# A minibinder at the surface of UDP-N-acetylmuramoyl-L-alanyl-D-glutamate synthetase

The target was UDP-N-acetylmuramoyl-L-alanyl-D-glutamate synthetase from a Chloroflexota bacterium, possibly a single domain of it.

Target sequence: MRAGVEGFGGVPHRLELVRTWGGAAWYNDSIATAPERAIAAICAFDEPLVLLLGGRDKKLPWDELATLIHQRVDHVILFGEAADLIERAIRSQASERPYTLARCEDLRQAVQAVAEVVEPGDVVLLSPGGTSFDAFRDFAERGEQYRLWVNELS

Starting binder sequence: NQEQQLERLKVRLFRESQRVSQAEFDAIDRGDDPARPLALMRENVRIHSDWREAVRLLAAGPTGRERSERSRALLARNQ

All structures and outcomes described here were computed, and none was confirmed by experiment.

## Helix 3

In silico, the first replacement, S68→A, left affinity about where it was in the reference, the best design so far and at this point the starting one. Neither serine nor alanine at this site in the binder's third helix made steady contact with the target. The hydroxyl apparently contributed little, and S68 was retained.

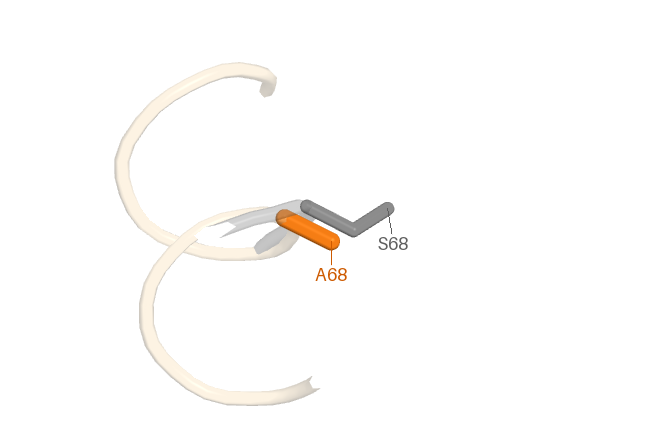
S68→A, with no target residue near enough to draw; close-ups show the old side chain in gray, the new one in orange and target residues in blue. Only one of the repeated predictions is pictured each time, with dashes for its possible hydrogen bonds; the description keeps to bonds found in a majority of the models.

## The central face of helix 2

The V45→H variant was predicted to bind less strongly than the reference. Valine, on the binder's second helix, had rested against target T100 and V117. Histidine kept V117 and hydrogen-bonded to its backbone, but left T100. Elsewhere, binder F25 reached target L101, while binder R52 and R56 lost hold of target E119. A polar ring seemed a poorer fit here than an aliphatic side chain, despite the added hydrogen bond.

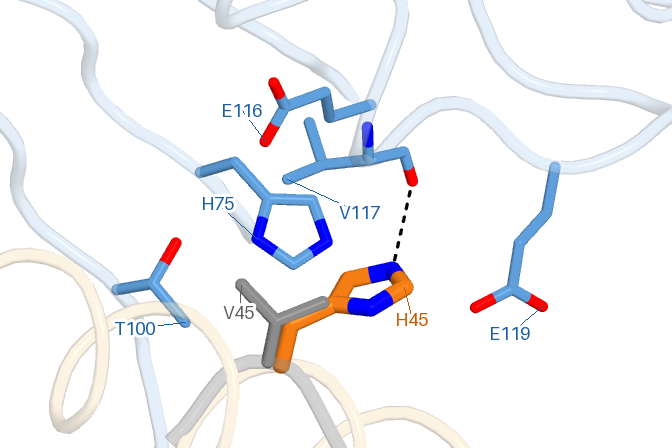
V45→H beside target T100, V117 and E119.

With W51→Q, the modelled complex appeared far less stable than the reference. The tryptophan had lain against target R97 and P98, and the glutamine variant could not be placed with confidence. An indole offers a broad face to proline rings and arginine side chains, which a flexible amide probably could not supply.

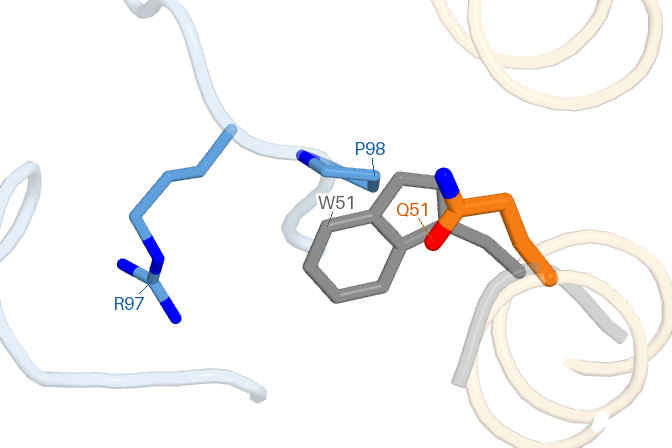
W51→Q with target R97 and P98.

Checked computationally, H48→W looked like a step down in binding. Histidine had packed against target D74, H75 and P98 and hydrogen-bonded to the P98 backbone. Tryptophan preserved the packing without that bond, and binder R52, a helical turn away, lost its contacts with target P48, E119 and D122. The larger ring may have crowded this neighbor.

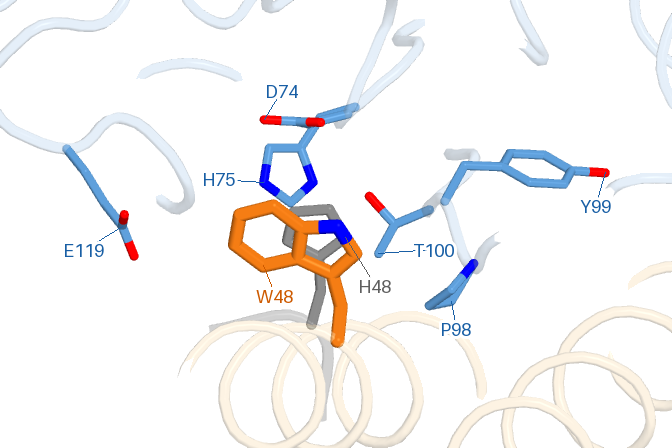
H48→W among target D74, H75, P98 and E119.

In the next round, W51→D was predicted to lower affinity sharply. As with glutamine, no reliable binding arrangement emerged. Aspartate might in principle have paired with target R97, but the result suggested that a complementary charge could not replace the indole's broad cover of R97 and P98.

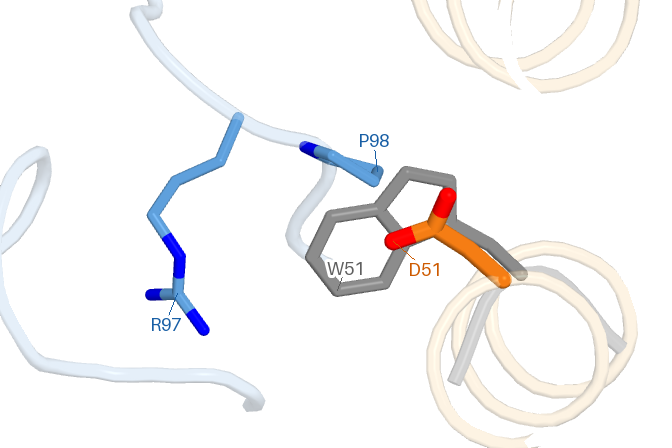
W51→D overlaid on the earlier design's pose, with target R97 and P98.

Binding of the S49→D variant was computed to be much weaker than that of the reference. Serine had hydrogen-bonded to target E119, whereas the aspartate variant found no dependable pose. Exchanging a hydrogen-bond donor for a carboxylate would have set two negative charges side by side, a likely source of repulsion.

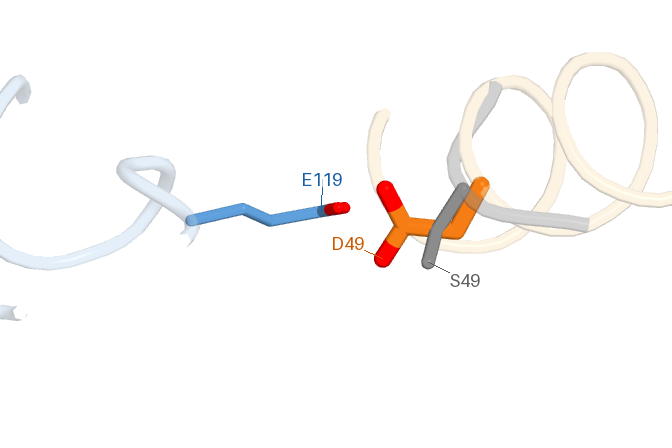
S49→D next to target E119.

Carrying H48→N, the predicted complex was far less stable than the reference. Asparagine touched only target H75, giving up D74 and P98. Binder F25 gained packing on target L101 and binder R52 on target D74, but binder S21, V45 and R52 lost contacts with target R91, T100 and E119, respectively. The small polar amide probably filled too little of the site.

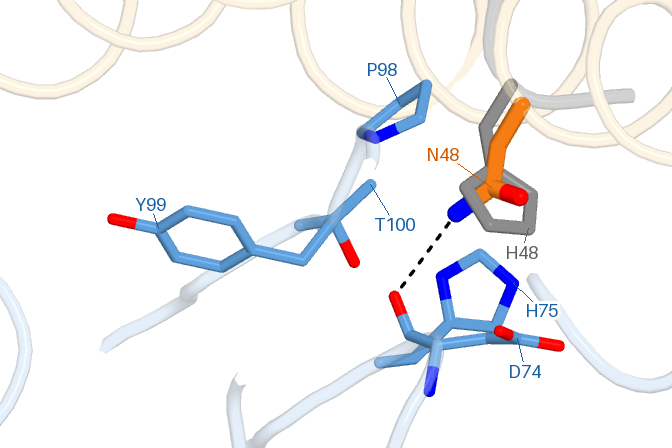
H48→N with target D74, H75, P98 and T100.

N44→H looked, in silico, like a severe setback for binding. The binder's asparagine had hydrogen-bonded to the backbone of target Y99 while leaning on T100, and with histidine the binder's placement became uncertain. Backbone groups have little freedom to adjust, so the imidazole may have presented its polar atoms at the wrong distance or angle.

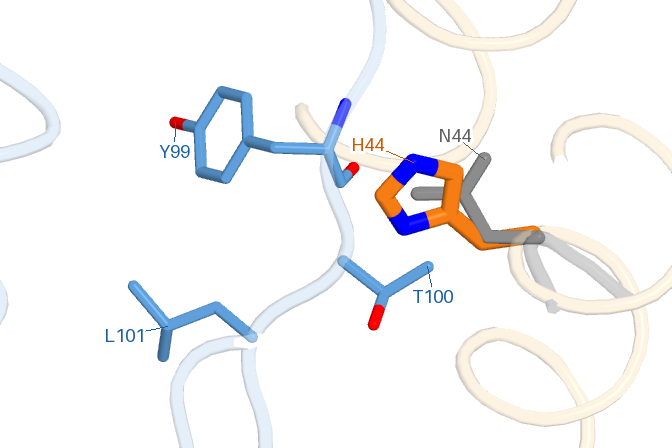
V45's neighbor N44→H overlaid on the earlier design's pose, with target Y99, T100 and L101.

The replacement V45→L was expected to leave affinity essentially unchanged. Leucine packed against target T100 and V117, as valine had. Binder S17 gained contact with target P98, binder N44 slipped off target T100, and a salt bridge from binder D29 replaced the hydrogen bond from S21 to target R91. The site seemed to accept a somewhat larger aliphatic group without rewarding it, and valine stayed.

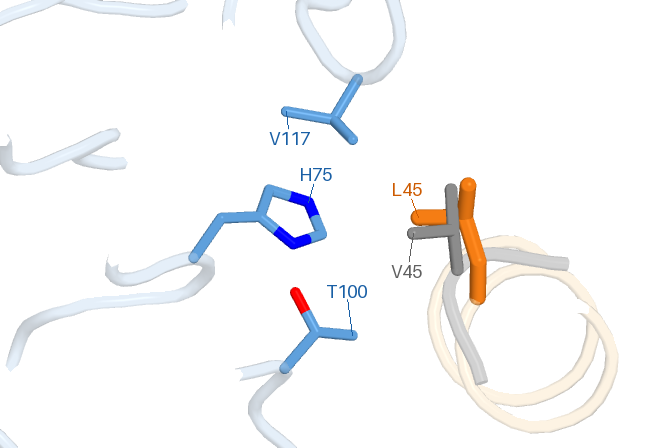
V45→L with target H75, T100 and V117.

The H48→R variant bound less strongly than the reference in the prediction. Arginine retained histidine's packing and backbone hydrogen bond and added a salt bridge to target D74. However, it came close to the positively charged target R97, and binder R52 lost its own bridge to D74. The shifts at binder S17, S21 and D29 seen in the previous round recurred, and binder F25 met target L101. The new ion pair had probably just displaced an existing one, at the price of some repulsion.

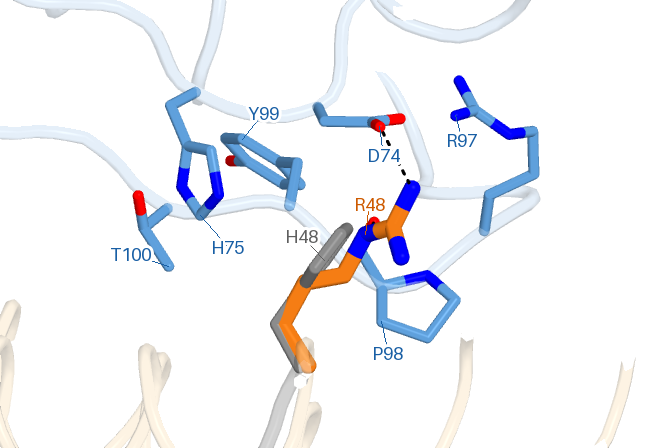
H48→R among target D74, H75, R97 and P98.

With N44→Y, the computed complex appeared much less stable than the reference and had no well-defined arrangement. Tyrosine thus fared like histidine. Both rings may have been too bulky for the spot where the short amide reached the backbone of target Y99.

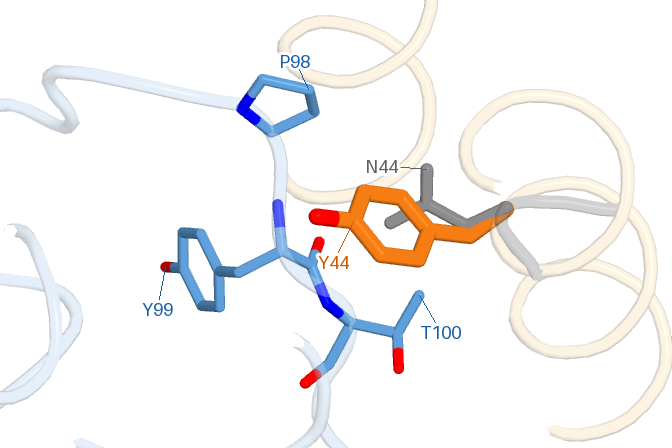
N44→Y overlaid on the earlier design's pose, with target P98, Y99 and T100.

## The flanks at target R91, D74 and L101

Tested in silico, E24→D looked like a large loss for binding. The glutamate, on the binder's first helix, had formed a salt bridge with target R91, and the aspartate variant yielded no trustworthy pose. Because the charge was conserved, the side chain's shorter reach was a plausible cause.

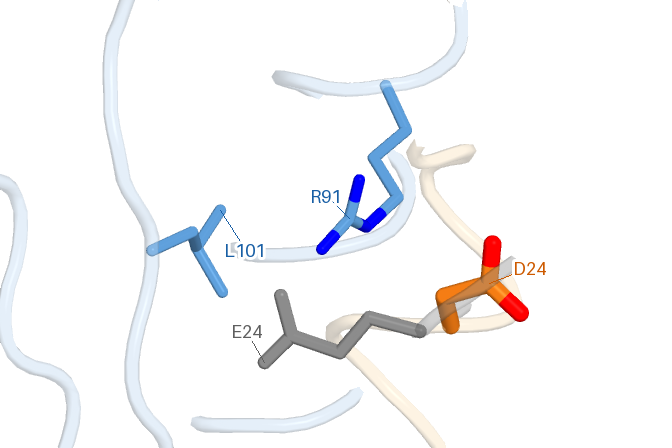
E24→D overlaid on the earlier design's pose, with target R91 and L101.

R52→Y was predicted to reduce affinity greatly. This arginine on the binder's second helix had bridged to target D74 and D122 while packing against P48 and E119. With tyrosine, the complex could not be modelled confidently. A neutral, rigid ring presumably could not stand in for a long, positive side chain in so acidic a patch.

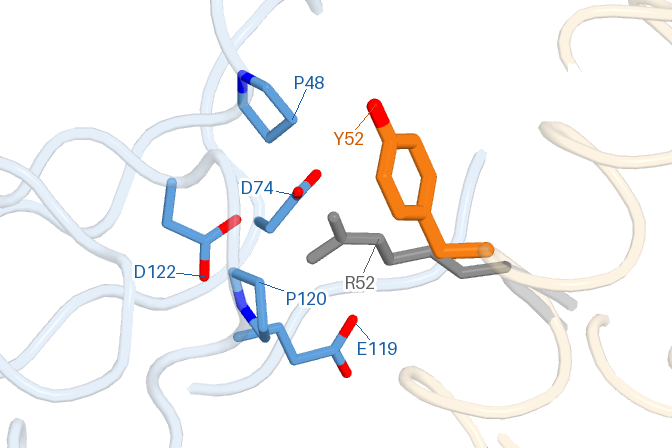
R52→Y with target P48, D74, E119 and D122.

The M41→Y variant was predicted to bind far more strongly than the reference. Methionine, earlier in the binder's second helix, had only grazed target L101 and A102, whereas tyrosine packed against both. Its broad ring probably covered nonpolar surface on this target strand that had been underused. The replacement was kept, and this variant became the reference.

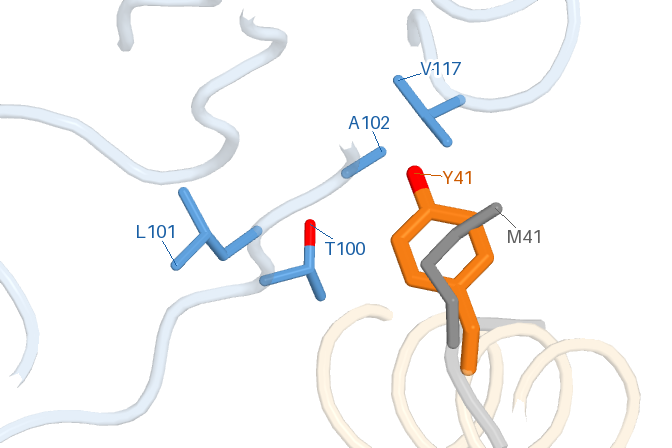
M41→Y beside target T100, L101, A102 and V117.

## Around target P98

Carrying W51→F, the modelled complex appeared far less stable than the new reference. Phenylalanine still lay on target P98 but no longer on R97, and a new salt bridge from binder R52 to target E119 did not compensate. Together with the glutamine and aspartate variants, this suggested that the site needed the full breadth of the indole, and that an aromatic ring alone was insufficient.

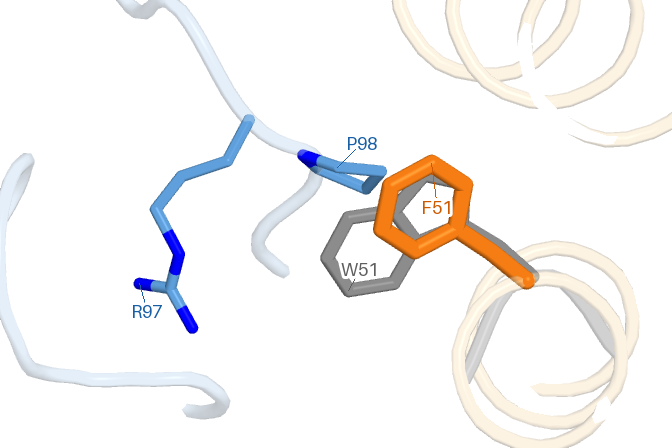
W51→F with target R97 and P98.

By computation, H48→L looked like an even trade. Leucine packed against target D74, H75 and P98, as did histidine, which in this reference no longer made its backbone hydrogen bond. Binder F14 gained target S95, while binder Y41 lost target L101 and binder R52 and R56 lost E119. Across the replacements at position 48, filling the site without excess bulk or charge seemed to matter more than hydrogen bonding. Histidine was retained.

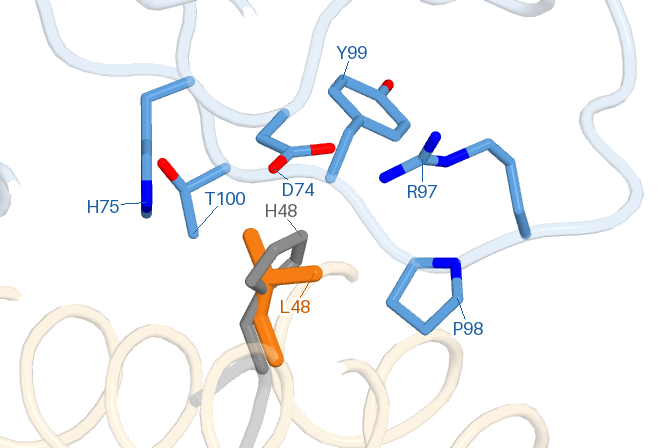
H48→L among target D74, H75, R97 and P98.

## Helix 1 beside target L101

In silico, E24→Q raised affinity for the target. In the reference containing Y41, the binder's glutamate no longer bridged to target R91 and only brushed L101. Glutamine formed a hydrogen bond to the L101 backbone. It has glutamate's reach, which aspartate lacked, and its amide can also donate a hydrogen bond, which probably accounted for the gain. Q24 joined Y41 in the reference.

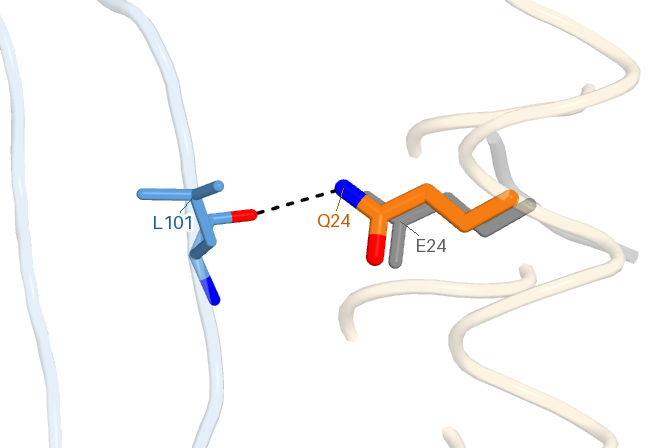
E24→Q next to target L101.

The F25→Y variant was predicted to bind about as strongly as that reference. The binder's phenylalanine had packed against target R91 and L101. Tyrosine kept R91 and hydrogen-bonded to target Y99, but lost L101. The polar gain and nonpolar loss may have cancelled, and F25 remained.

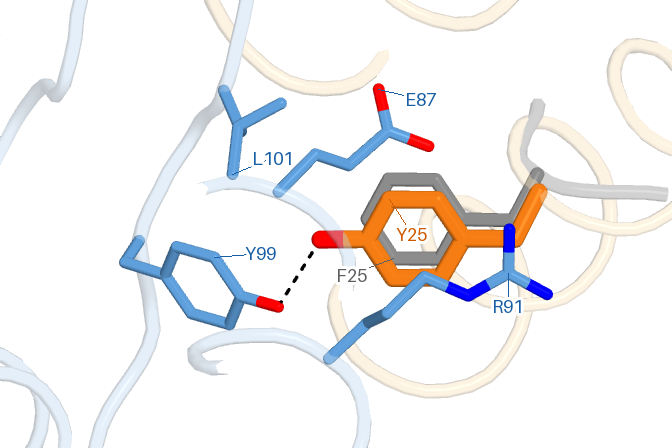
F25→Y with target E87, R91, Y99 and L101.

## The interface as a whole

The best design carried M41→Y and E24→Q. It was predicted to bind far better than the starting design, with a confidently modelled interface.

Final binder sequence: NQEQQLERLKVRLFRESQRVSQAQFDAIDRGDDPARPLALYRENVRIHSDWREAVRLLAAGPTGRERSERSRALLARNQ

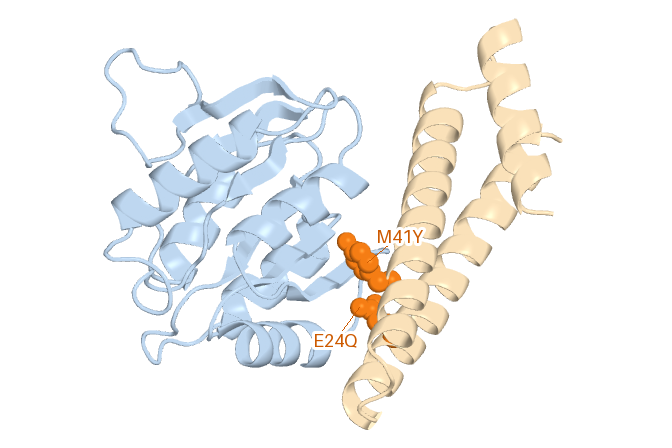
The whole final complex, with the target in pale blue, the binder in pale orange and the side chains that differ from the start as orange spheres.

The predictions favored a binder that engaged the target from R97 to A102 with closely fitted side chains. On helix 2, that meant tryptophan at 51 across target R97 and P98, asparagine at 44 against the Y99 backbone, and tyrosine at 41 over T100, L101 and A102. Position 45 suited valine or leucine, and position 48 a medium-sized side chain such as histidine or leucine. On helix 1, glutamine at 24 reached the target L101 backbone, and either phenylalanine or tyrosine at 25 covered target R91.

The target's acidic patch at D74, E119 and D122 favored arginine at binder position 52 and the hydroxyl of S49. Binder F14, Q18, D29, R42 and R56 also made contacts in the final model, though their importance was untested.

The predictions argued against shrinking W51 or shortening the side chain at 24, against rings at 44 or in place of R52, and against an acid at 49. They also disfavored histidine at 45 and asparagine, tryptophan or arginine at 48. An added hydrogen bond or salt bridge brought no predicted benefit where it came at the expense of existing packing or ion pairs.